# Binding the Lysine and Histidine Patch of a Hydrolase

What should a binder offer a lysine that shares its patch of surface with two histidines? That patch belongs to hydroxyisourate hydrolase from Pseudomonadota, an enzyme of urate breakdown, and the binder is a nanobody. Every structure and outcome here is computed, not measured, so experiments may disagree.

Target sequence: MPGISVHVVDVSRGLPARGMRVEVTRIEPDGTRRRVGGGEIGDGGLLDDGALGRGDGVIAGLYEVELAVGDWFRAQGVDVGQPAFQESIVYRFGHAVPAEHVHLPIKLSPWGVSVWRGH

Starting nanobody: QVQLQESGGGLVQAGGSLRLSCAASGRIEKIYEMGWYRQAPGKERELVATIDGDGITDYADSVRGRFTIARDNAKNTVYLQMNSLNPEDTAVYYCNAIAFTEDDPGVGQYWGQGTQVTVSS

Both chains are numbered sequentially. The lysine is target K107, and its histidine neighbors are H7 and H103. In the starting model, E33 in CDR1 reaches all three. CDR2 lies near target W116 and H119, while CDR3 runs past M1, L46, R54 and H101. Each variant below is compared with the reference, the best design so far, which at first is the starting nanobody.

## 1. E33D/D52T/I98N/P105W

Problem: In CDR1, E33 hydrogen-bonds to target H7 and H103, packs on target P105 and forms a salt bridge with K107. In CDR2, D52 hydrogen-bonds to target W116. In CDR3, I98 packs on target H7 and L46, and the binder's P105 packs on target R54. What happens when all four change?

Solution: The variant ranks far lower, and the reference stays. The model finds no placement it trusts, so the new contacts can't be read. One likely strain is I98N, which sets a polar side chain against oily L46, but four swaps came together and none can be singled out.

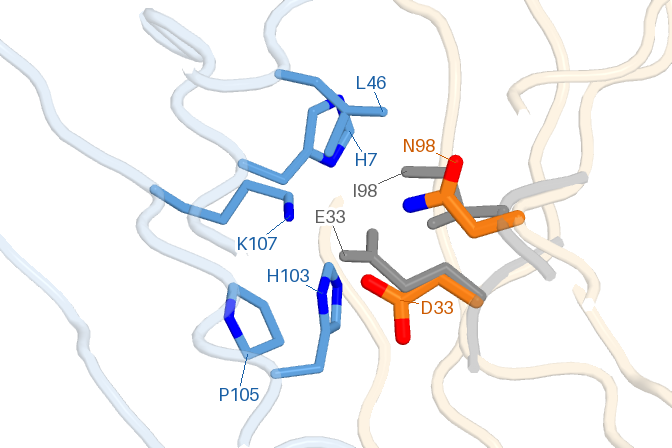
Variant 1 laid onto the earlier design's pose, showing E33D and I98N with target H7, L46, H103, P105 and K107; old side chains are gray, new ones orange and target residues blue. Dashes in these pictures mark polar contacts in a single prediction; a bond that most other predictions lack is treated as absent in the text.

## 2. E33D/G106T

Problem: Aspartate keeps glutamate's charge on a shorter side chain. Can it do E33's work at H7, H103, P105 and K107 of the target? The second swap is in CDR3, where G106 makes only slight contact with target M1 and G53.

Solution: This is a large predicted loss, and the reference stays. D33 keeps only the hydrogen bond to H103. T106 grazes target G50, G53 and R54. Elsewhere, I98 leaves L46 and F100 leaves H101. The shorter acid probably falls short of K107, though the swap at 106 may share the blame.

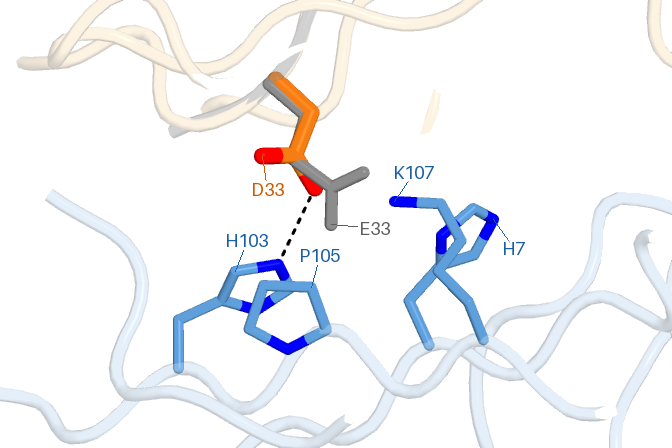
E33D with target H7, H103, P105 and K107.

## 3. A99V/F100Y/P105G/G106R

Problem: Four neighbors in CDR3 change. A99 has no steady target contact, F100 packs on target M1 and H101, the binder's P105 packs on target R54, and G106 only brushes M1 and G53. Would you place an arginine near the target's own arginine?

Solution: The variant ranks higher and becomes the reference, with all four swaps carried forward. Y100 keeps both of F100's contacts, V99 still has none, and G105 merely skims target G53 and R54. R106 packs on those same two residues despite the like charge. Nearby, V107 gains L46 and K30 gains M1, while T50 loses K107. The long arginine probably adds contact surface that glycine lacked, but the gain belongs to the group.

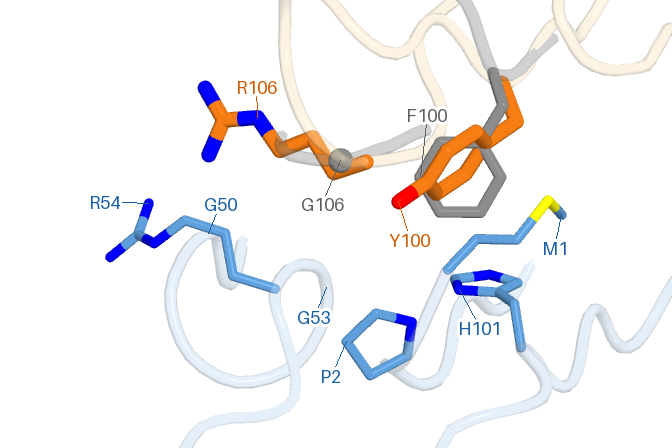
F100Y and G106R with target M1, P2, G50, G53, R54 and H101.

## 4. E29F/Q109S

Problem: E29 in CDR1 packs on target M1. Q109, late in CDR3, packs on target G44 and its side chain hydrogen-bonds to that residue's backbone. Can a small serine replace the longer glutamine while phenylalanine replaces the acid?

Solution: The variant is expected to be a stronger binder, and both swaps join the reference. S109 keeps the hydrogen bond to G44's backbone and also packs on L46. F29 has no steady contact. K30 loses M1, I56 loses W116 and I98 loses L46. With more contacts lost than gained, the model's contacts don't really explain this gain.

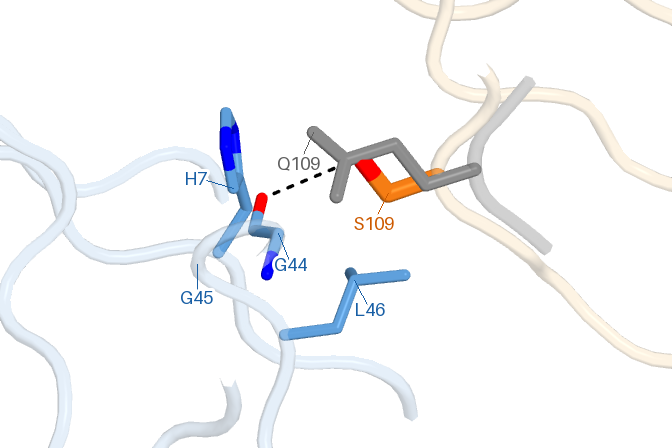
Q109S with target H7, G44, G45 and L46.

## 5. D52S/G53T/D54A/D58S

Problem: Now CDR2 loses three acids at once. D52 hydrogen-bonds to target W116, D54 packs on H119 and D58 forms a salt bridge with K107. Between them, the backbone of G53 hydrogen-bonds to the backbone of H119. How much of this can go?

Solution: Too much has gone, by the model's account: the variant ranks far lower and is set aside. S52 and A54 make only slight contact with W116 and H119. T53 packs on H119, and its side chain hydrogen-bonds to that residue's backbone. S58 packs on K107 without a charge. E33 picks up a salt bridge with K107 but loses its hydrogen bonds to both histidines. Losing D52's bond to W116 is a likely part of the harm, though not a proven one.

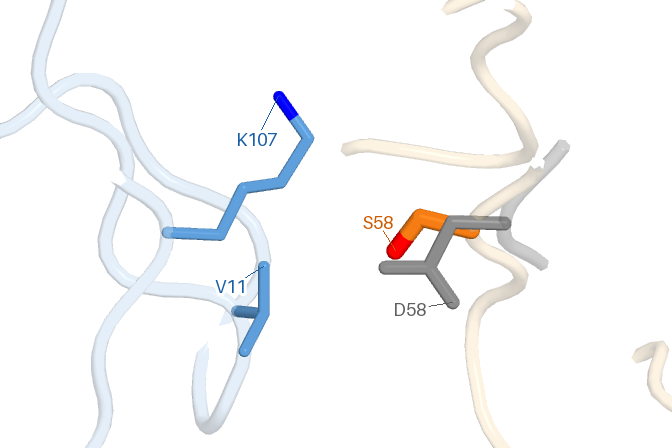
D58S with target V11 and K107.

## 6. I98L/Y100F/V107I/S109Q

Problem: These CDR3 swaps look gentle. I98 packs on target H7, Y100 on H101, and V107 on S5, L46 and H101. S109 packs on G44 and L46 and hydrogen-bonds to G44's backbone. Does near-likeness make them safe?

Solution: No, the variant ranks lower, and the reference stands. L98 and F100 keep their partners. I107 trades H101 for H103. Q109 keeps G44 but gives up L46, perhaps because a longer polar side chain suits that oily neighbor less well. The contact changes are small and explain the loss only in part.

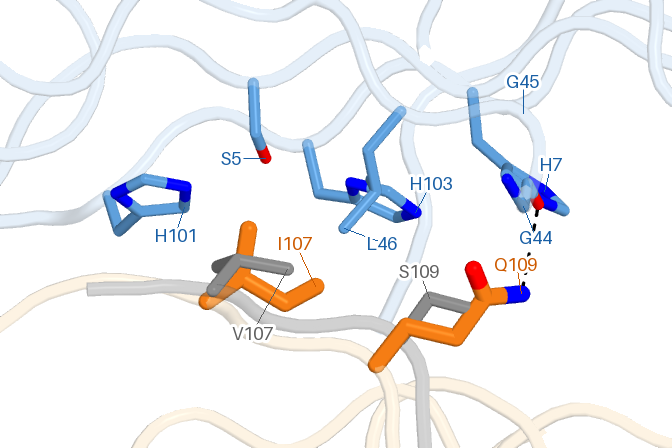
V107I and S109Q with target S5, H7, G44, G45, L46, H101 and H103.

## 7. G53M/Y100W

Problem: If contact is good, is more bulk better? G53 in CDR2 has no side chain and pairs backbone to backbone with target H119. Y100 in CDR3 packs on H101. Both become larger.

Solution: A large loss is predicted, so neither swap is kept. M53 packs on H119, but the backbone hydrogen bond is gone. W100 still packs on H101. In CDR1, Y32 leaves H101, and E33 gains K107 while losing H7. Methionine's bulk probably disturbs the backbone pairing, though tryptophan could also contribute.

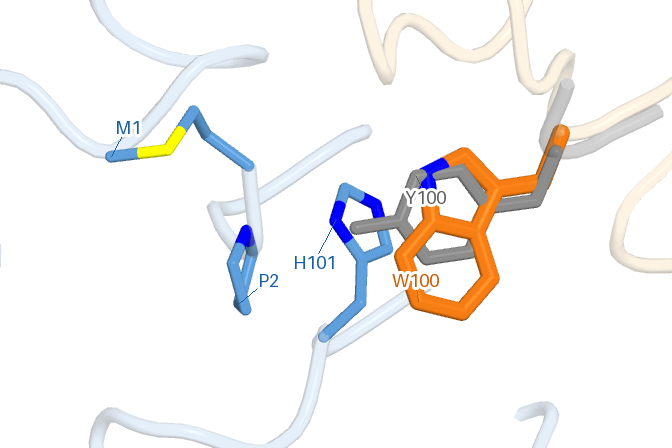
Y100W with target M1, P2 and H101.

## 8. E33D/D52F/Y100G/S109T

Problem: E33 hydrogen-bonds to target H7 and H103 and packs on P105. D52 hydrogen-bonds to W116, and Y100 packs on H101. S109 packs on G44 and L46, with a hydrogen bond to G44's backbone. Can an aromatic ring at 52 make up for changes at the other three?

Solution: It doesn't appear to, as the variant is expected to be a much weaker binder. The reference is unchanged. D33 holds both histidines but loses P105. F52 does pack on target P105, K107 and W116. G100 barely meets M1, and T109 only grazes G44 and L46. Glycine has no side chain to cover H101, which is one plausible cause among four.

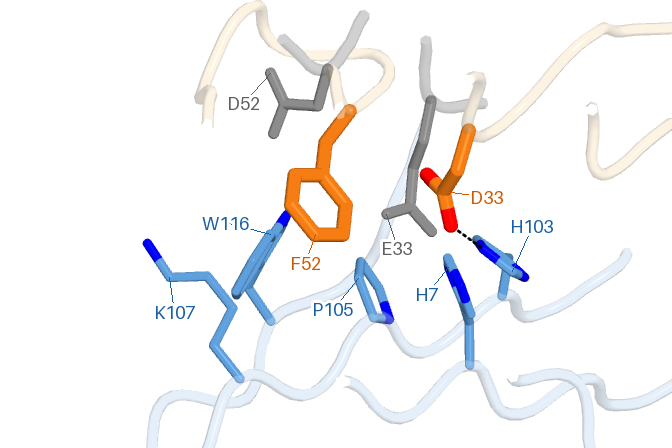
E33D and D52F with target H7, H103, P105, K107 and W116.

## 9. D58V/T101S/D104E/S109D

Problem: D58 in CDR2 forms a salt bridge with target K107. In CDR3, T101 has no steady contact, D104 just touches R54, and S109 packs on G44 and L46 and hydrogen-bonds to G44's backbone. Is it wise to give up D58's charge?

Solution: In this company, the change is predicted to be helpful. The variant ranks higher and becomes the reference, with all four swaps included. V58 still packs on K107, and D109 packs on G44 and L46 without the hydrogen bond. S101 and E104 have no steady contact. E33 now forms a salt bridge with K107, I56 regains W116 and Y100 regains M1. Removing D58 may free the lysine to pair with E33, but the four swaps weren't separated.

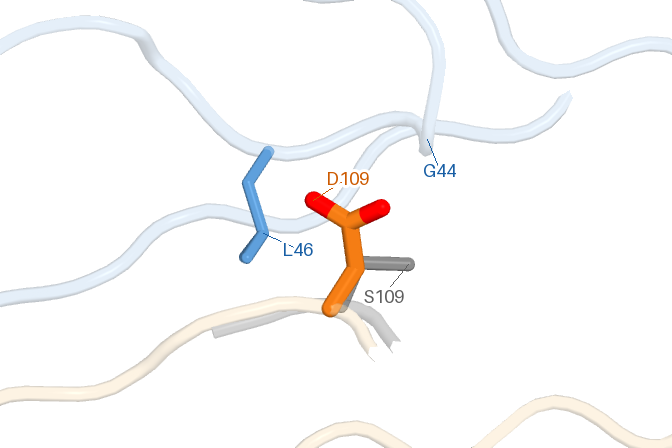
S109D with target G44 and L46.

## 10. E33L/G53D

Problem: E33 now hydrogen-bonds to target H7 and H103, packs on P105 and bridges to K107. G53 still pairs by backbone with H119. What if the acid moves, in effect, from 33 to 53?

Solution: The variant ranks far lower, and the reference holds. The model can't settle the complex, so no new contacts can be trusted. Leucine offers K107 no opposite charge, which probably hurts, but G53D may matter too.

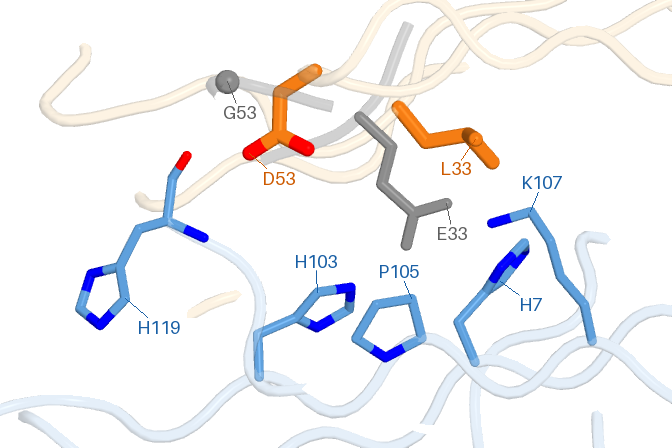
E33L and G53D with target H7, H103, P105, K107 and H119.

## 11. G105L/D109N

Problem: The backbone of G105 in CDR3 hydrogen-bonds to the backbone of target M1. D109 packs on G44 and L46. Does either position need exactly what it has?

Solution: As a pair, the swaps are predicted to be harmless. The variant ranks about level with the reference, which is kept. L105 loses the bond to M1 and only brushes R54, while N109 keeps both of D109's contacts. Y100 leaves M1 and R106 leaves R54. Asparagine is close to aspartate in size, which probably preserves the packing, though opposing effects could be hidden in the pair.

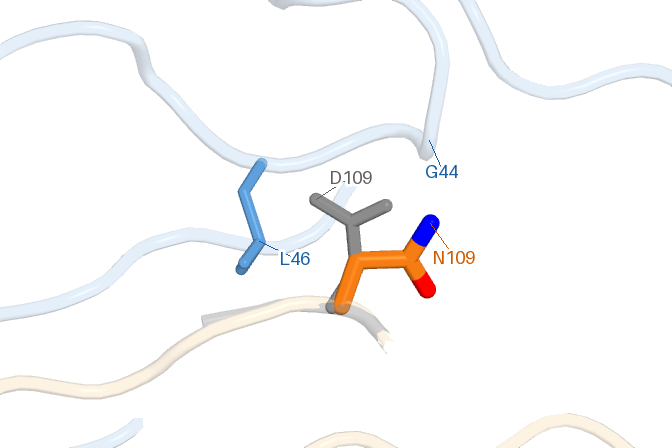
D109N with target G44 and L46.

## 12. E33V/D52F/I98N/V107N

Problem: E33 serves H7, H103, P105 and K107 of the target, and D52 hydrogen-bonds to W116. I98 packs on H7 and L46, and V107 on S5, L46 and H101. What if the acids turn oily and the oily residues turn polar?

Solution: A large loss is predicted, and nothing is carried forward. No reliable arrangement emerges to show the new contacts. Valine can't answer K107's charge, and asparagine is a poor match for oily L46. Either could contribute, and the variant can't say which.

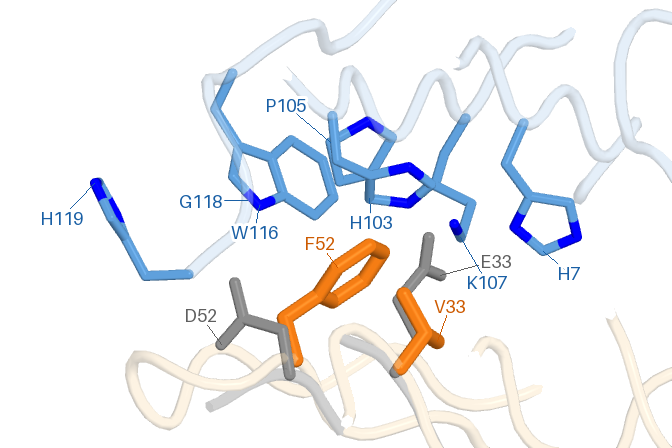
Variant 12 laid onto the earlier design's pose, showing E33V and D52F with target H7, H103, P105, K107, W116, G118 and H119.

## 13. K30R/G53I/I98M/D109L

Problem: K30 in CDR1 packs on target H119, and G53 pairs with the same residue by backbone. I98 packs on H7 and L46, and D109 on G44 and L46. Can side chains that keep most of these contacts also keep the rank?

Solution: They can't here. The variant ranks far lower, and the reference remains. R30 packs on H119 and adds a side-chain hydrogen bond to its backbone. M98 and L109 hold their partners. I53, however, barely meets H119 and loses the backbone bond, while Y32 leaves H101 and E33 leaves H7. Bulk at 53 is the likeliest suspect, not an isolated cause.

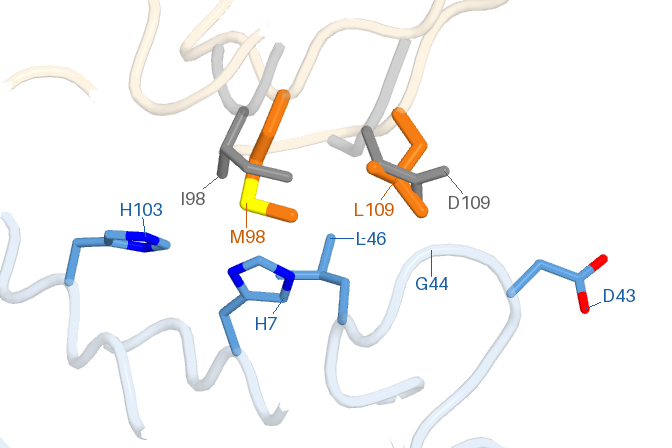
I98M and D109L with target H7, D43, G44, L46 and H103.

## 14. Y32F/G53R/R106N/G108P

Problem: Y32 in CDR1 packs on target H101, H103, G118 and H119. G53 pairs by backbone with H119, R106 packs on R54 despite the like charge, and G108 lightly touches L46. Is removing the charge clash at 106 a benefit?

Solution: Not in this set, which is expected to bind much more weakly. The reference stays. F32 loses only G118. R53 packs on H119 without the backbone bond, N106 barely touches G53 and R54 of the target, and P108 changes little. Y100 and G105 lose their hydrogen bonds to M1. Shorter asparagine probably gives R54 less surface to pack against, but the other swaps may weigh more.

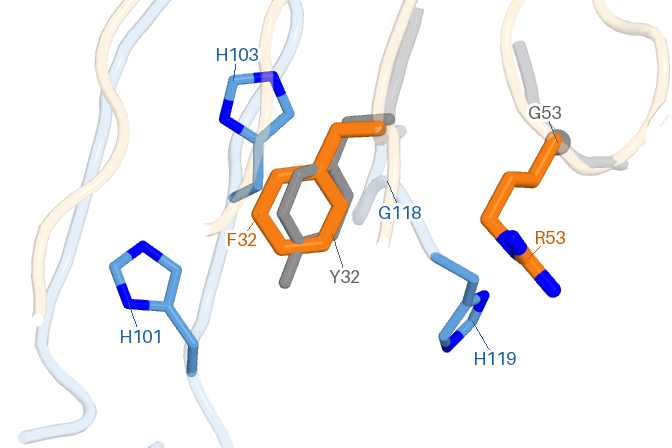
Y32F and G53R with target H101, H103, G118 and H119.

## 15. Y32A/E33T/Y100I/R106A

Problem: Y32 packs on target H101, H103, G118 and H119, and E33 holds H7, H103, P105 and K107. The side chain of Y100 hydrogen-bonds to M1's backbone and packs on M1 and H101. R106 packs on R54. What remains when all four are cut back?

Solution: Very little, on this prediction: the variant ranks far lower and is dropped. The computed pose is too uncertain to read contacts from. Alanine lacks the broad aromatic ring that Y32 lays on the histidines, a likely cost alongside the lost acid.

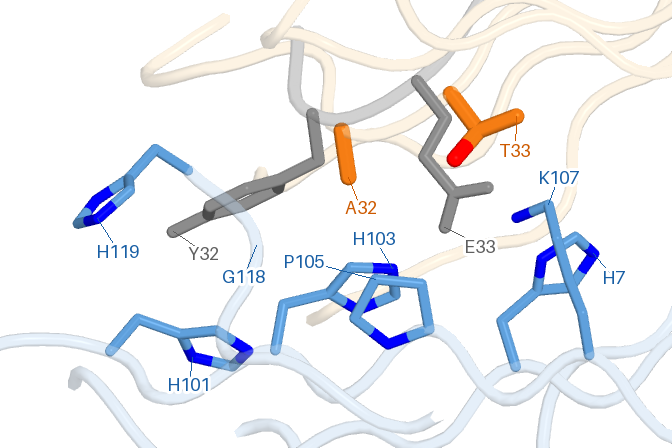
E33T and Y32A with target H7, H101, H103, P105, K107, G118 and H119.

## 16. D52T/D54S/Y100L/V107P

Problem: D52 hydrogen-bonds to target W116, and D54 packs on and hydrogen-bonds to H119. Y100 holds M1 and H101, including a side-chain hydrogen bond to M1's backbone. V107 packs on S5, L46 and H101. Can smaller or plainer side chains manage?

Solution: A large loss is predicted, and the reference is untouched. T52 only grazes target P105, and S54 barely touches H119. L100 keeps M1 alone, and P107 loses L46. G53 and G105 also lose their backbone bonds, although V58 gains W116. Leucine has neither tyrosine's hydroxyl nor its ring, which probably matters among the other changes.

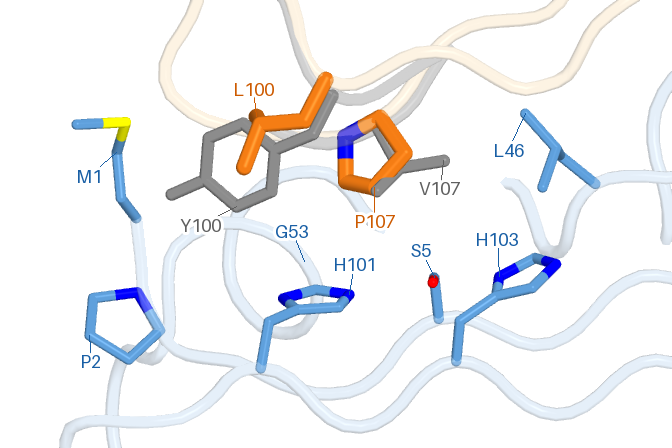
V107P and Y100L with target M1, P2, S5, L46, G53, H101 and H103.

## 17. E33P/T50N/D52V/G53N

Problem: E33 holds H7, H103, P105 and K107 of the target, and T50 in CDR2 lightly touches K107. D52 hydrogen-bonds to W116, and G53 pairs by backbone with H119. What if the two acids and their neighbors all change?

Solution: The variant ranks far lower, so the reference stands. The model offers no dependable pose or contacts. Proline and valine both remove a negative charge near a lysine, a probable cost, but the swaps can't be told apart.

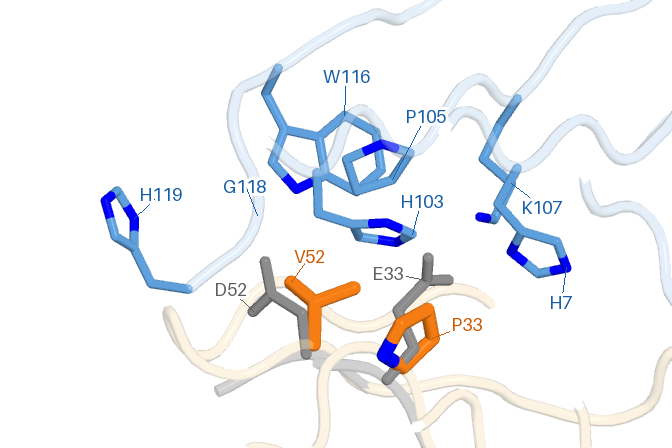
Variant 17 laid onto the earlier design's pose, showing E33P and D52V with target H7, H103, P105, K107, W116, G118 and H119.

## What this target wants

The overall best is the variant from trial 9, which is predicted to bind far more strongly than the starting nanobody.

Final design: QVQLQESGGGLVQAGGSLRLSCAASGRIFKIYEMGWYRQAPGKERELVATIDGDGITVYADSVRGRFTIARDNAKNTVYLQMNSLNPEDTAVYYCNAIVYSEDEGRVGDYWGQGTQVTVSS

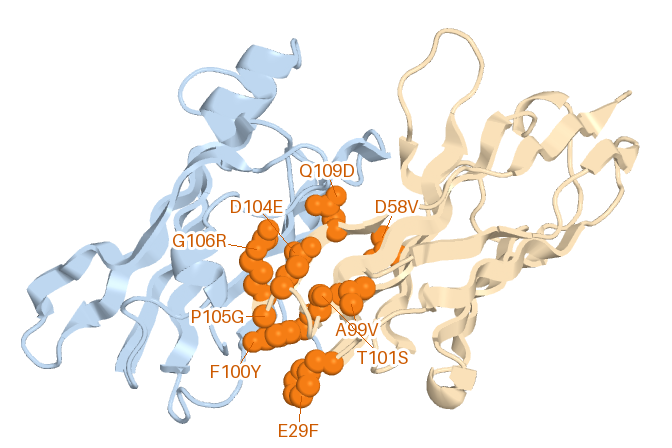
The whole final complex, target pale blue and binder pale orange, with side chains that differ from the start as orange spheres.

What do the predictions favor? At 33, they favor glutamate: aspartate, leucine, valine, threonine and proline all appear in variants that rank far lower. It suits a patch of one lysine and two histidines. At 52, keep aspartate for W116, since every replacement tried coincides with a large loss. At 53, keep glycine, whose backbone pairs with H119; six larger residues all fared badly. None of these positions was tested alone, so the lessons are consistent rather than proven.

Elsewhere, the predictions favor an aromatic residue at 32 over H101 and H103, and tyrosine at 100 beside M1 and H101. Oily side chains at 98 and 107 suit L46, and asparagine there is best avoided. At 106, arginine appears in the best design despite its like-charged neighbor R54. Positions 58, 105 and 109 look more tolerant: valine can replace the acid at 58, leucine at 105 was harmless beside D109N, and serine, aspartate or asparagine can serve at 109. What to avoid is bulk at 53, and losing the acids at 33 and 52.